# Designing a minibinder for an HK97 gp10 family phage protein

The target is an HK97 gp10 family phage protein from Eubacteriales.

Target sequence: MFDKFGEFDSVEELNAKAAELKAAGEEKRLVELALENGLDKEDAEDYMDGCIPTLATTLSAAIGKLKVEAEDLKLKGVLADWVEEIKTMATEVPGMAGAIRKKGKDLAGYIAVTADSGYEHRAVVDKRIVAKTKQAKKIVGSHEFSIGIPDKKTRRELAREYYIGK

Starting binder: GHYTKAEAEELTKRRDELMAELEEAKDPKRKEEIADALYDLIHEMYKKGIITSEEFFAQIYWVLEKNGINLPFMFISD

Folding the sequences together gives this model.
């Protein structure tokens, strides 16, 4: 991830690199820059042709980073749904999109804090539920089984704290 | 739990063989079959008192990790 151009610390840095490539006429590299940052080929082509003023907006740079991170981590199921929650927050919460684009903030870190919160607030699953499963009963045996998944309100609070610090 | 020395040696040897096989296995279906056998064996060894609670959990989580099963939101405890 970020193998060709490195990770940028802001949309401004990303767009500065895009402007450099456009001024040099390097359309192929501009397309590569867009794809590496979760934008599409059409964004690069439109920017090269002067149809849009910058390669990315603050929002599209954030959404693009989340996309490449989720693909790199191979997120599926509920974890993919949580990425969609973060994308929604990027549109709704002031400062969130900018914060998502900062170096040192990533989905792995966000998911890690949700897992820690889930552990702290885990709930025991009744043994009769476990007994009806195919695989969990083999793993758990006669031991106690618990699930800790933060609810939506908690996940949103953790996202604000992780990305913005509030 | 209750066991003989010979029984403990036999179960330990079988566990070690299955763990070595799991580390070498590449086929996901075969890895799952080995893991299922290990879950049963590790539980038997624990029930008989051959391994401690701490050893039991370490071995169960080892098998999960080798099968690519991450349980960040699911927990097993005494």
């Amino acid at each position: 991830m970020f193998d060709k151009f490195g990770e940028f610390d802001s949309v401004e840095e990303l767009n500065a690199k895009a402007a450099e490539l456009k001024a040099a006429g390097e359309e192929k590299r501009l397309v590569e820059l867009a794809l590496e940052n979760g934008l599409d080929k059409e964004d690069a082509e439109d920017y090269m042709d002067g149809c849009i003023p910058t390669l990315a907006t603050t929002l599209s740079a954030a959404i693009g980073k989340l996309k490449v991170e989720a693909e790199d981590l191979k997120l599926k199921g509920v974890l993919a749904d949580w990425v969609e929650e973060i994308k929604t927050m990027a549109t709704e919460v002031p400062g969130m999109a900018g914060a998502i684009r900062k170096k040192g903030k990533d989905l792995a870190g966000y998911i890690a804090v949700t897992a820690d919160s889930g552990y702290e607030h885990r709930a025991v699953v009744d043994k009769r539920i476990v007994a009806k499963t195919k695989q969990a009963k083999k793993i758990v045996g006669s031991h106690e089984f618990s699930i800790g998944i933060p609810d939506k309100k908690t996940r949103r609070e953790l996202a604000r704290e992780y990305y913005i610090g509030k | 739990g209750h066991y003989t020395k010979a029984e403990a040696e036999e179960l330990t040897k079988r566990r070690d063989e299955l763990m070595a096989e799991l580390e070498e296995a590449k086929d996901p279906k075969r890895k799952e079959e080995i893991a299922d056998a290990l879950y049963d064996l590790i539980h038997e060894m624990y029930k008989k008192g051959i391994i401690t609670s701490e050893e039991f959990f370490a071995q169960i989580y080892w098998v999960l990790e080798k099968n690519g099963i991450n349980l960040p939101f699911m927990f097993i405890s005494d």

All structures and outcomes here are computed predictions, not laboratory measurements.

## 1. What do Tyr39→Arg, Ile60→Trp and Phe73→Trp do to the binder?

Together they are predicted to be damaging, so the starting binder remains the working design. Originally, Tyr39 rests against target Lys138 and Ile139, Ile60 grazes Ile139, and Phe73 fills a hydrophobic pocket around target Trp82, Ala115 and Ile149. The variant cannot be placed reliably, and no single swap can be blamed.

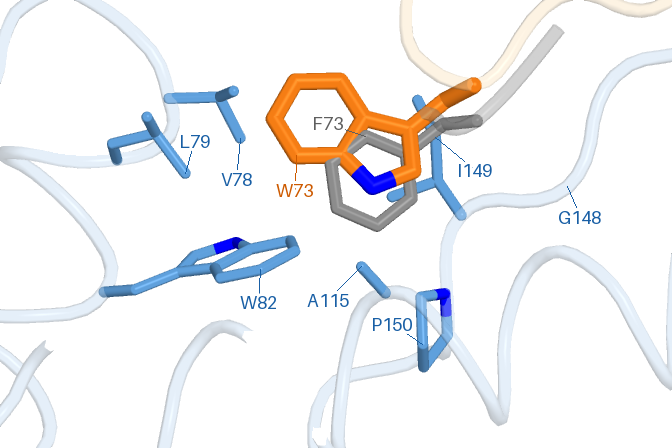
Phe73→Trp near target Trp82, Ala115 and Ile149, with the old side chain gray, the new one orange and target residues blue. Throughout, dashed lines are the polar contacts of just the one model drawn; only those that persist from model to model count as bonds in the text.

## 2. What about Tyr39→Leu alone?

This swap is predicted to be damaging. The binding arrangement is again uncertain, but leucine probably covers target Lys138 and Ile139 less well than the broad tyrosine ring of helix 2.

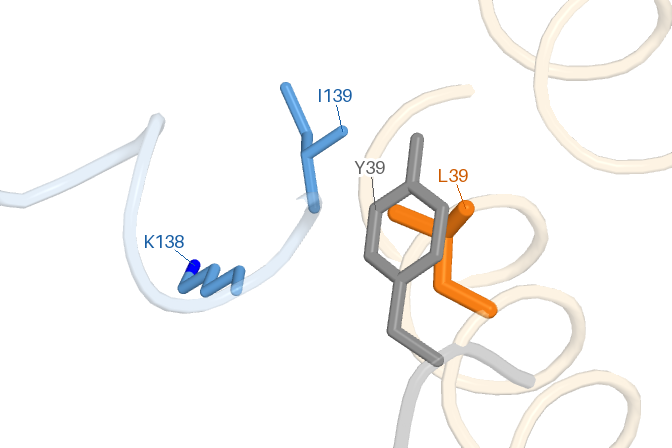
Tyr39→Leu beside target Lys138 and Ile139.

## 3. How do Glu32→Arg, Phe75→Leu and Asp78→Glu fare?

The combination is predicted to be damaging. Glu32 and Asp78 only brush the target, whereas Phe75, on the binder's strand, lies against target Gly118, Tyr119, Arg122 and Ser146. Losing that ring is a plausible cause, though unproven without a dependable model.

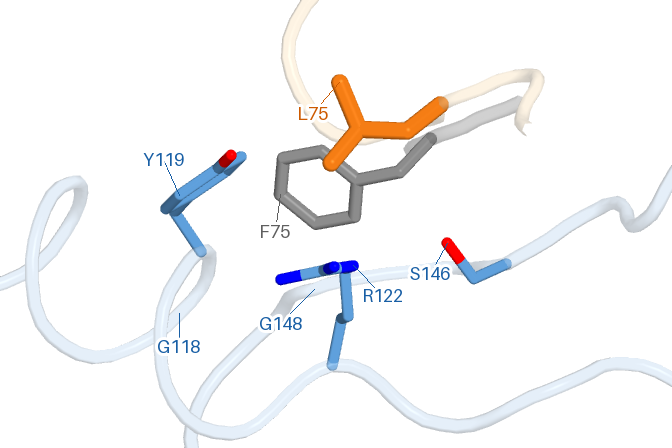
Phe75→Leu near target Tyr119, Arg122 and Ser146.

## 4. What happens with Phe75→Tyr?

It is predicted to be advantageous and joins the working design. Tyrosine keeps the contacts with target Tyr119 and Arg122 and the backbone hydrogen bond to Ser146. Elsewhere, binder Glu32 gains a hydrogen bond to target Gln135, and Phe73 shifts toward target Val78. The hydroxyl may suit the partly polar surroundings, although it shows no hydrogen bond of its own.

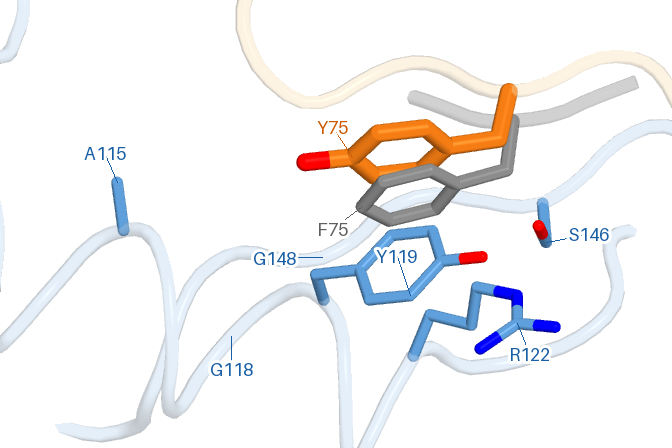
Phe75→Tyr near target Tyr119, Arg122 and Ser146.

## 5. What follows from Phe56→His, Phe73→Gly and Met74→Phe?

The prediction is strongly damaging, and no trustworthy arrangement emerges. Beforehand, Phe56 meets target His143, Met74 meets target Phe145, and Phe73 occupies the pocket. Glycine has no side chain, so an empty pocket is a likely contributor.

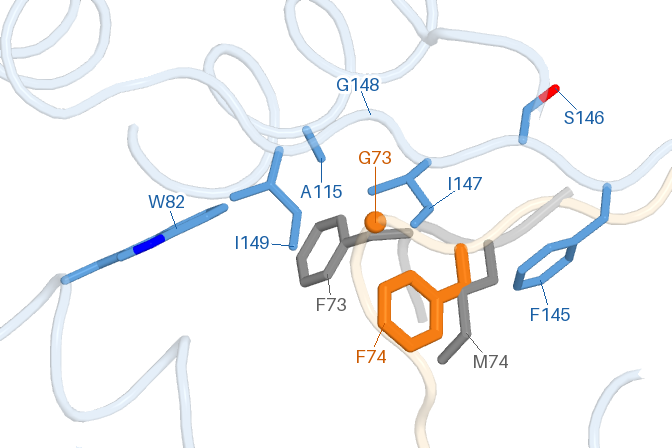
Phe73→Gly and Met74→Phe near target Trp82, Phe145 and Ile149.

## 6. What is the effect of Asp40→Glu with Leu64→Val?

The pair is predicted to be advantageous and is carried forward. Neither acid at binder position 40 makes lasting contact, and valine in helix 3 touches target Ile139 as leucine does. The contacts do not explain the gain.

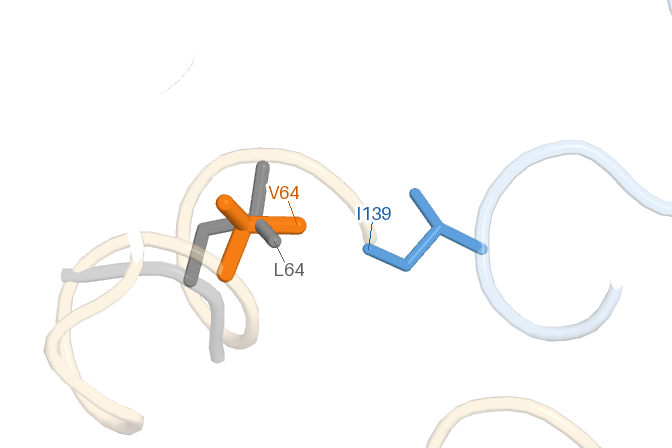
Leu64→Val beside target Ile139.

## 7. How does Phe73→Trp fare with Asp78→Asn?

This variant is predicted to be damaging. Tryptophan gives up target Val78 but reaches Ile111 and hydrogen-bonds to Thr114, while Asn78 stays peripheral. The new contacts do not account for the loss, though the larger ring may fit awkwardly.

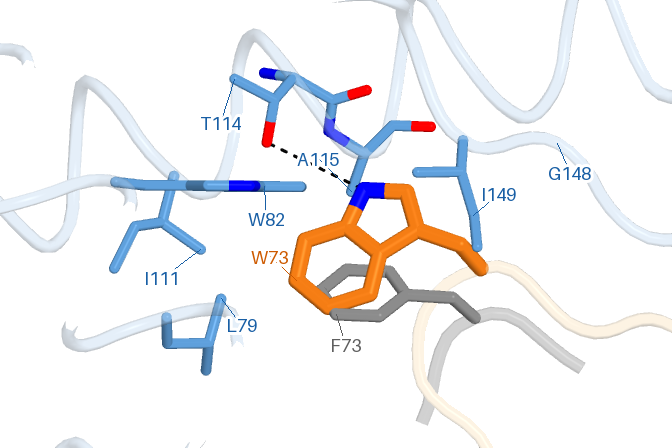
Phe73→Trp among target Trp82, Ile111, Thr114 and Ala115.

## 8. What do Pro72→Phe, Phe73→Gly and Asp78→Asn do together?

They are predicted to be strongly advantageous, and all enter the working design. Pro72 has no consistent contact, but Phe72 settles among target Leu79, Trp82, Ile111, Ala115 and Ile149. Gly73 keeps the backbone hydrogen bond to target Gly148, and Asn78 remains at the edge.

Unlike in variant 5, a neighboring ring takes over the pocket. It may enter at a better angle, with glycine supplying room and flexibility, but the swaps share the credit.

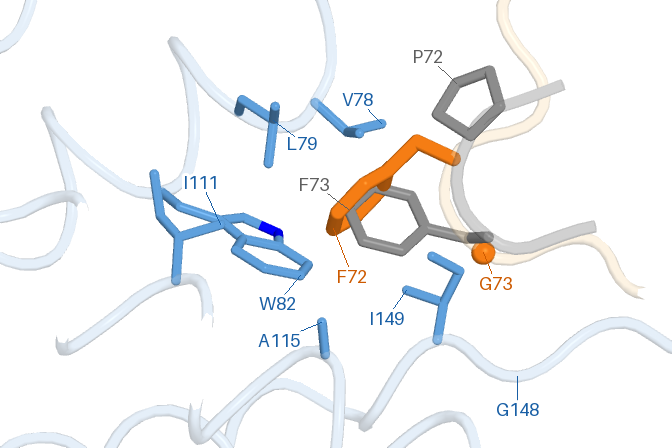
Pro72→Phe and Phe73→Gly near target Leu79, Trp82, Ile111 and Ile149.

## 9. What comes of His43→Gln and Phe72→Leu?

The two are predicted to be strongly damaging. Gln43, in helix 2, keeps histidine's hydrogen bond to the target Ile139 backbone and adds one to Lys138. Leu72 reaches only target Val78 and Leu79, suggesting that it underfills the pocket.

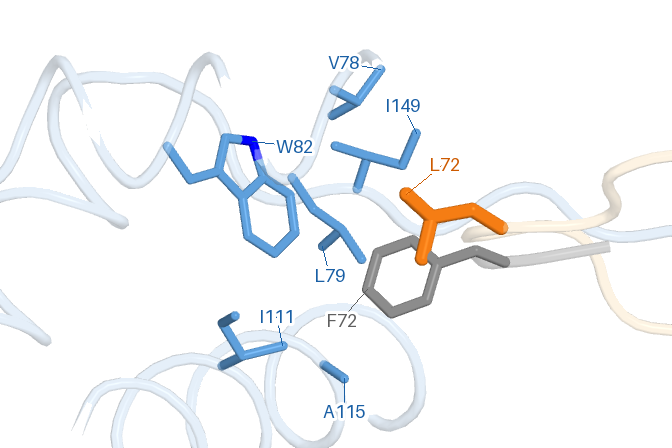
Phe72→Leu near target Val78, Leu79 and Trp82.

## 10. What about Glu40→Asp, His43→Asn and Asn78→Asp?

This set is predicted to be strongly damaging. Asp40 gains a salt bridge to target Lys138, and Asp78 a hydrogen bond to target His143. However, the shorter Asn43 bonds to the backbone of target Lys138 instead of Ile139, and binder Glu32 loses its bond to target Gln135. The new polar contacts apparently do not compensate.

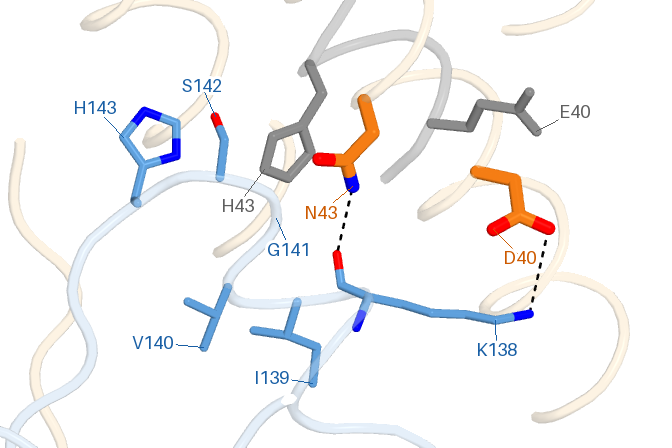
His43→Asn and Glu40→Asp near target Lys138 and Ile139.

## 11. How do Glu32→Leu, Phe57→Tyr and Asn67→Leu perform?

They are predicted to be strongly damaging. Leu32 cannot hydrogen-bond to target Gln135, Leu67 loses a faint contact with that residue, and Tyr57 retains the contact with target His143. Binder Ile76 also parts from target Val140. Placing nonpolar side chains by the polar Gln135 may contribute.

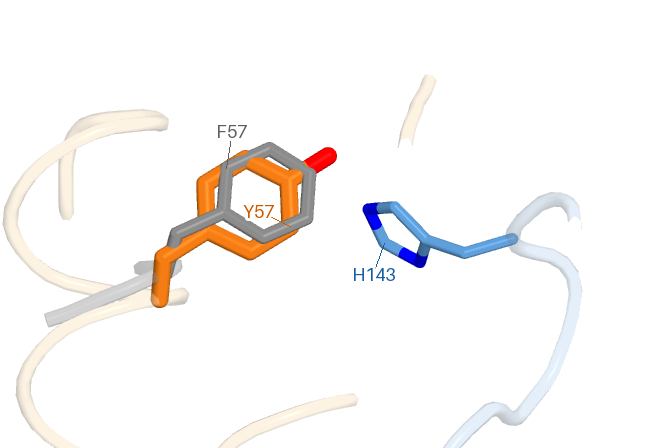
Phe57→Tyr beside target His143.

## 12. What happens when Gly73→Phe accompanies His43→Gln and Phe72→Leu?

The variant is predicted to be strongly damaging. Phe73 re-enters the pocket, Leu72 touches only target Ala115, and Gln43 keeps the bond to the target Ile139 backbone. The ring may serve better from position 72, but Gln43, shared with variant 9, could also be responsible.

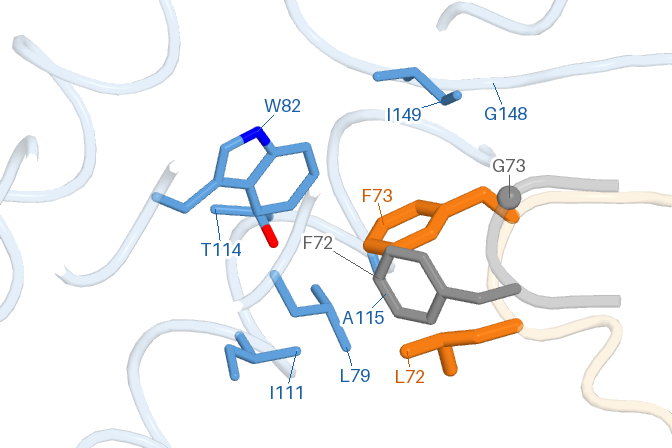
Gly73→Phe and Phe72→Leu near target Trp82, Ala115 and Ile149.

## 13. What does Met74→Trp do?

The swap is predicted to be damaging. Tryptophan keeps target Phe145 and adds Ala136, but binder Phe72 loses contact with target Ile149. A rigid, bulky ring on the strand may disturb the adjacent pocket fit where flexible methionine does not.

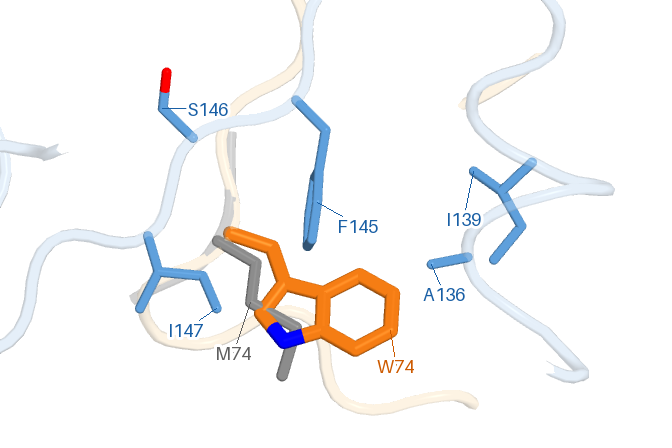
Met74→Trp near target Ala136 and Phe145.

## 14. How do Ile69→Phe and Ser77→Asn turn out?

Together they are predicted to be strongly damaging. Phe69 sits closer to target Gln135 and Ile139 than isoleucine does. Asn77 keeps the backbone pairing with target Glu144 but lacks serine's additional hydrogen bond to it. Binder Tyr75 and Ile76 lose side-chain contact with target Ser146 and Val140, respectively, suggesting a less snug strand.

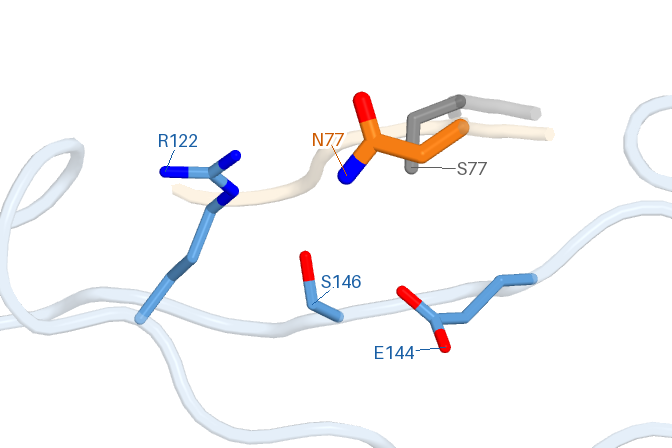
Ser77→Asn near target Arg122, Glu144 and Ser146.

## 15. What results from Phe57→Tyr with Tyr75→Lys?

The pair is predicted to be strongly damaging, with no reliable placement. Lysine removes the ring lying against target Tyr119 and could be repelled by target Arg122. Tyr57, also present in variant 11, may contribute by altering the fit at target His143.

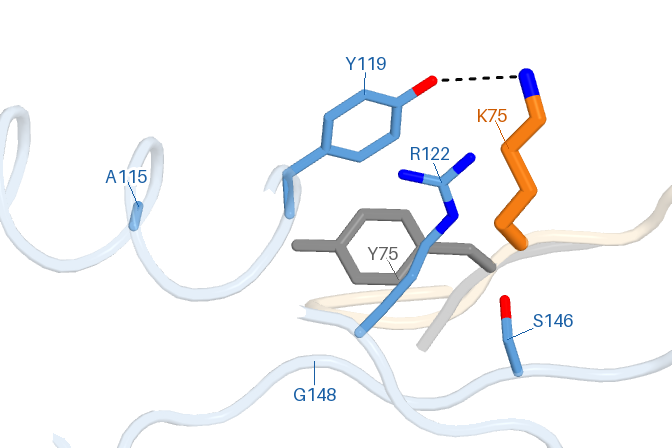
Tyr75→Lys near target Tyr119 and Arg122.

## 16. What is the effect of Glu32→Gln, His43→Gln and Phe57→Met?

These swaps are predicted to be strongly damaging. Gln32 preserves the bond to target Gln135, but Gln43 bonds to the backbone of target Lys138 instead of Ile139. Met57 only skims target His143, and binder Ile76 loses target Val140. The rings at 43 and 57 may help seat the helices.

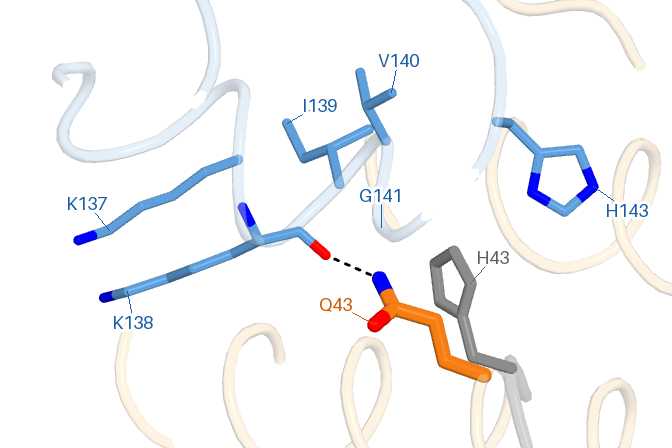
His43→Gln near target Lys138 and Ile139.

## 17. How does Val64→Leu fare?

This reversal is predicted to be damaging. Both side chains touch target Ile139, so the contacts offer no explanation. The isolated swap does suggest that compact valine contributes to the gain in variant 6.

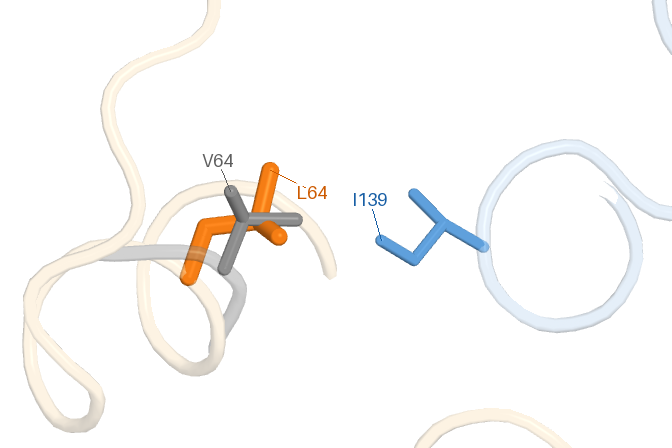
Val64→Leu beside target Ile139.

## What does this target want from a binder?

The best design is variant 8, carrying Asp40→Glu, Leu64→Val, Pro72→Phe, Phe73→Gly, Phe75→Tyr and Asp78→Asn. Its interface is modelled with confidence, and it is predicted to be strongly advantageous over the start.

Final binder: GHYTKAEAEELTKRRDELMAELEEAKDPKRKEEIADALYELIHEMYKKGIITSEEFFAQIYWVVEKNGINLFGMYISN

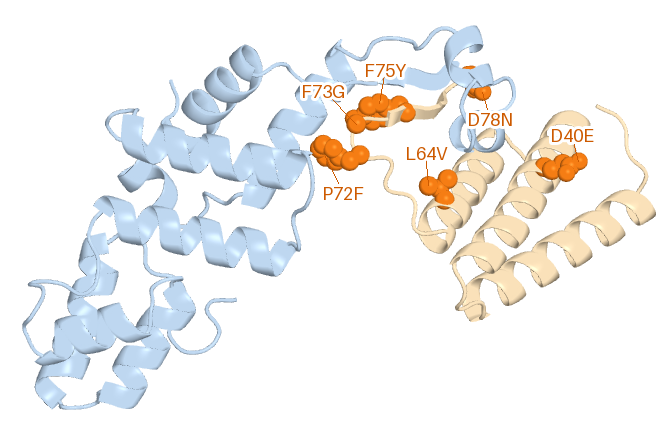
The final complex, with the target pale blue, the binder pale orange and side chains that differ from the start as orange spheres.

The predictions favor a phenylalanine at binder position 72, next to Gly73, filling the target pocket of Leu79, Trp82, Ile111, Ala115 and Ile149. They also favor backbone pairing from binder residues 73, 75 and 77 to target Gly148, Ser146 and Glu144. Along this stretch, the binder offers flexible Met74 to Phe145, aromatic Tyr75 to Tyr119 and Arg122, hydrophobic Ile76 to Val140, and Ser77 as a small hydrogen-bonding partner for Glu144.

On the binder's helices, the favored design sets Tyr39 and compact Val64 against target Ile139, with His43 bonding to its backbone. Binder Tyr46, Phe56 and Phe57 surround target His143, while acidic Glu32 and Asp36 engage target Gln135 and Lys138.

The predictions disfavor leucine at binder position 39 or 64 and tryptophan at 74. Underfilling the pocket, losing the ring at 75, or replacing His43, Phe57 or Ser77 also looks risky, although that evidence comes only from combined swaps. Extra contacts alone do not ensure a better prediction.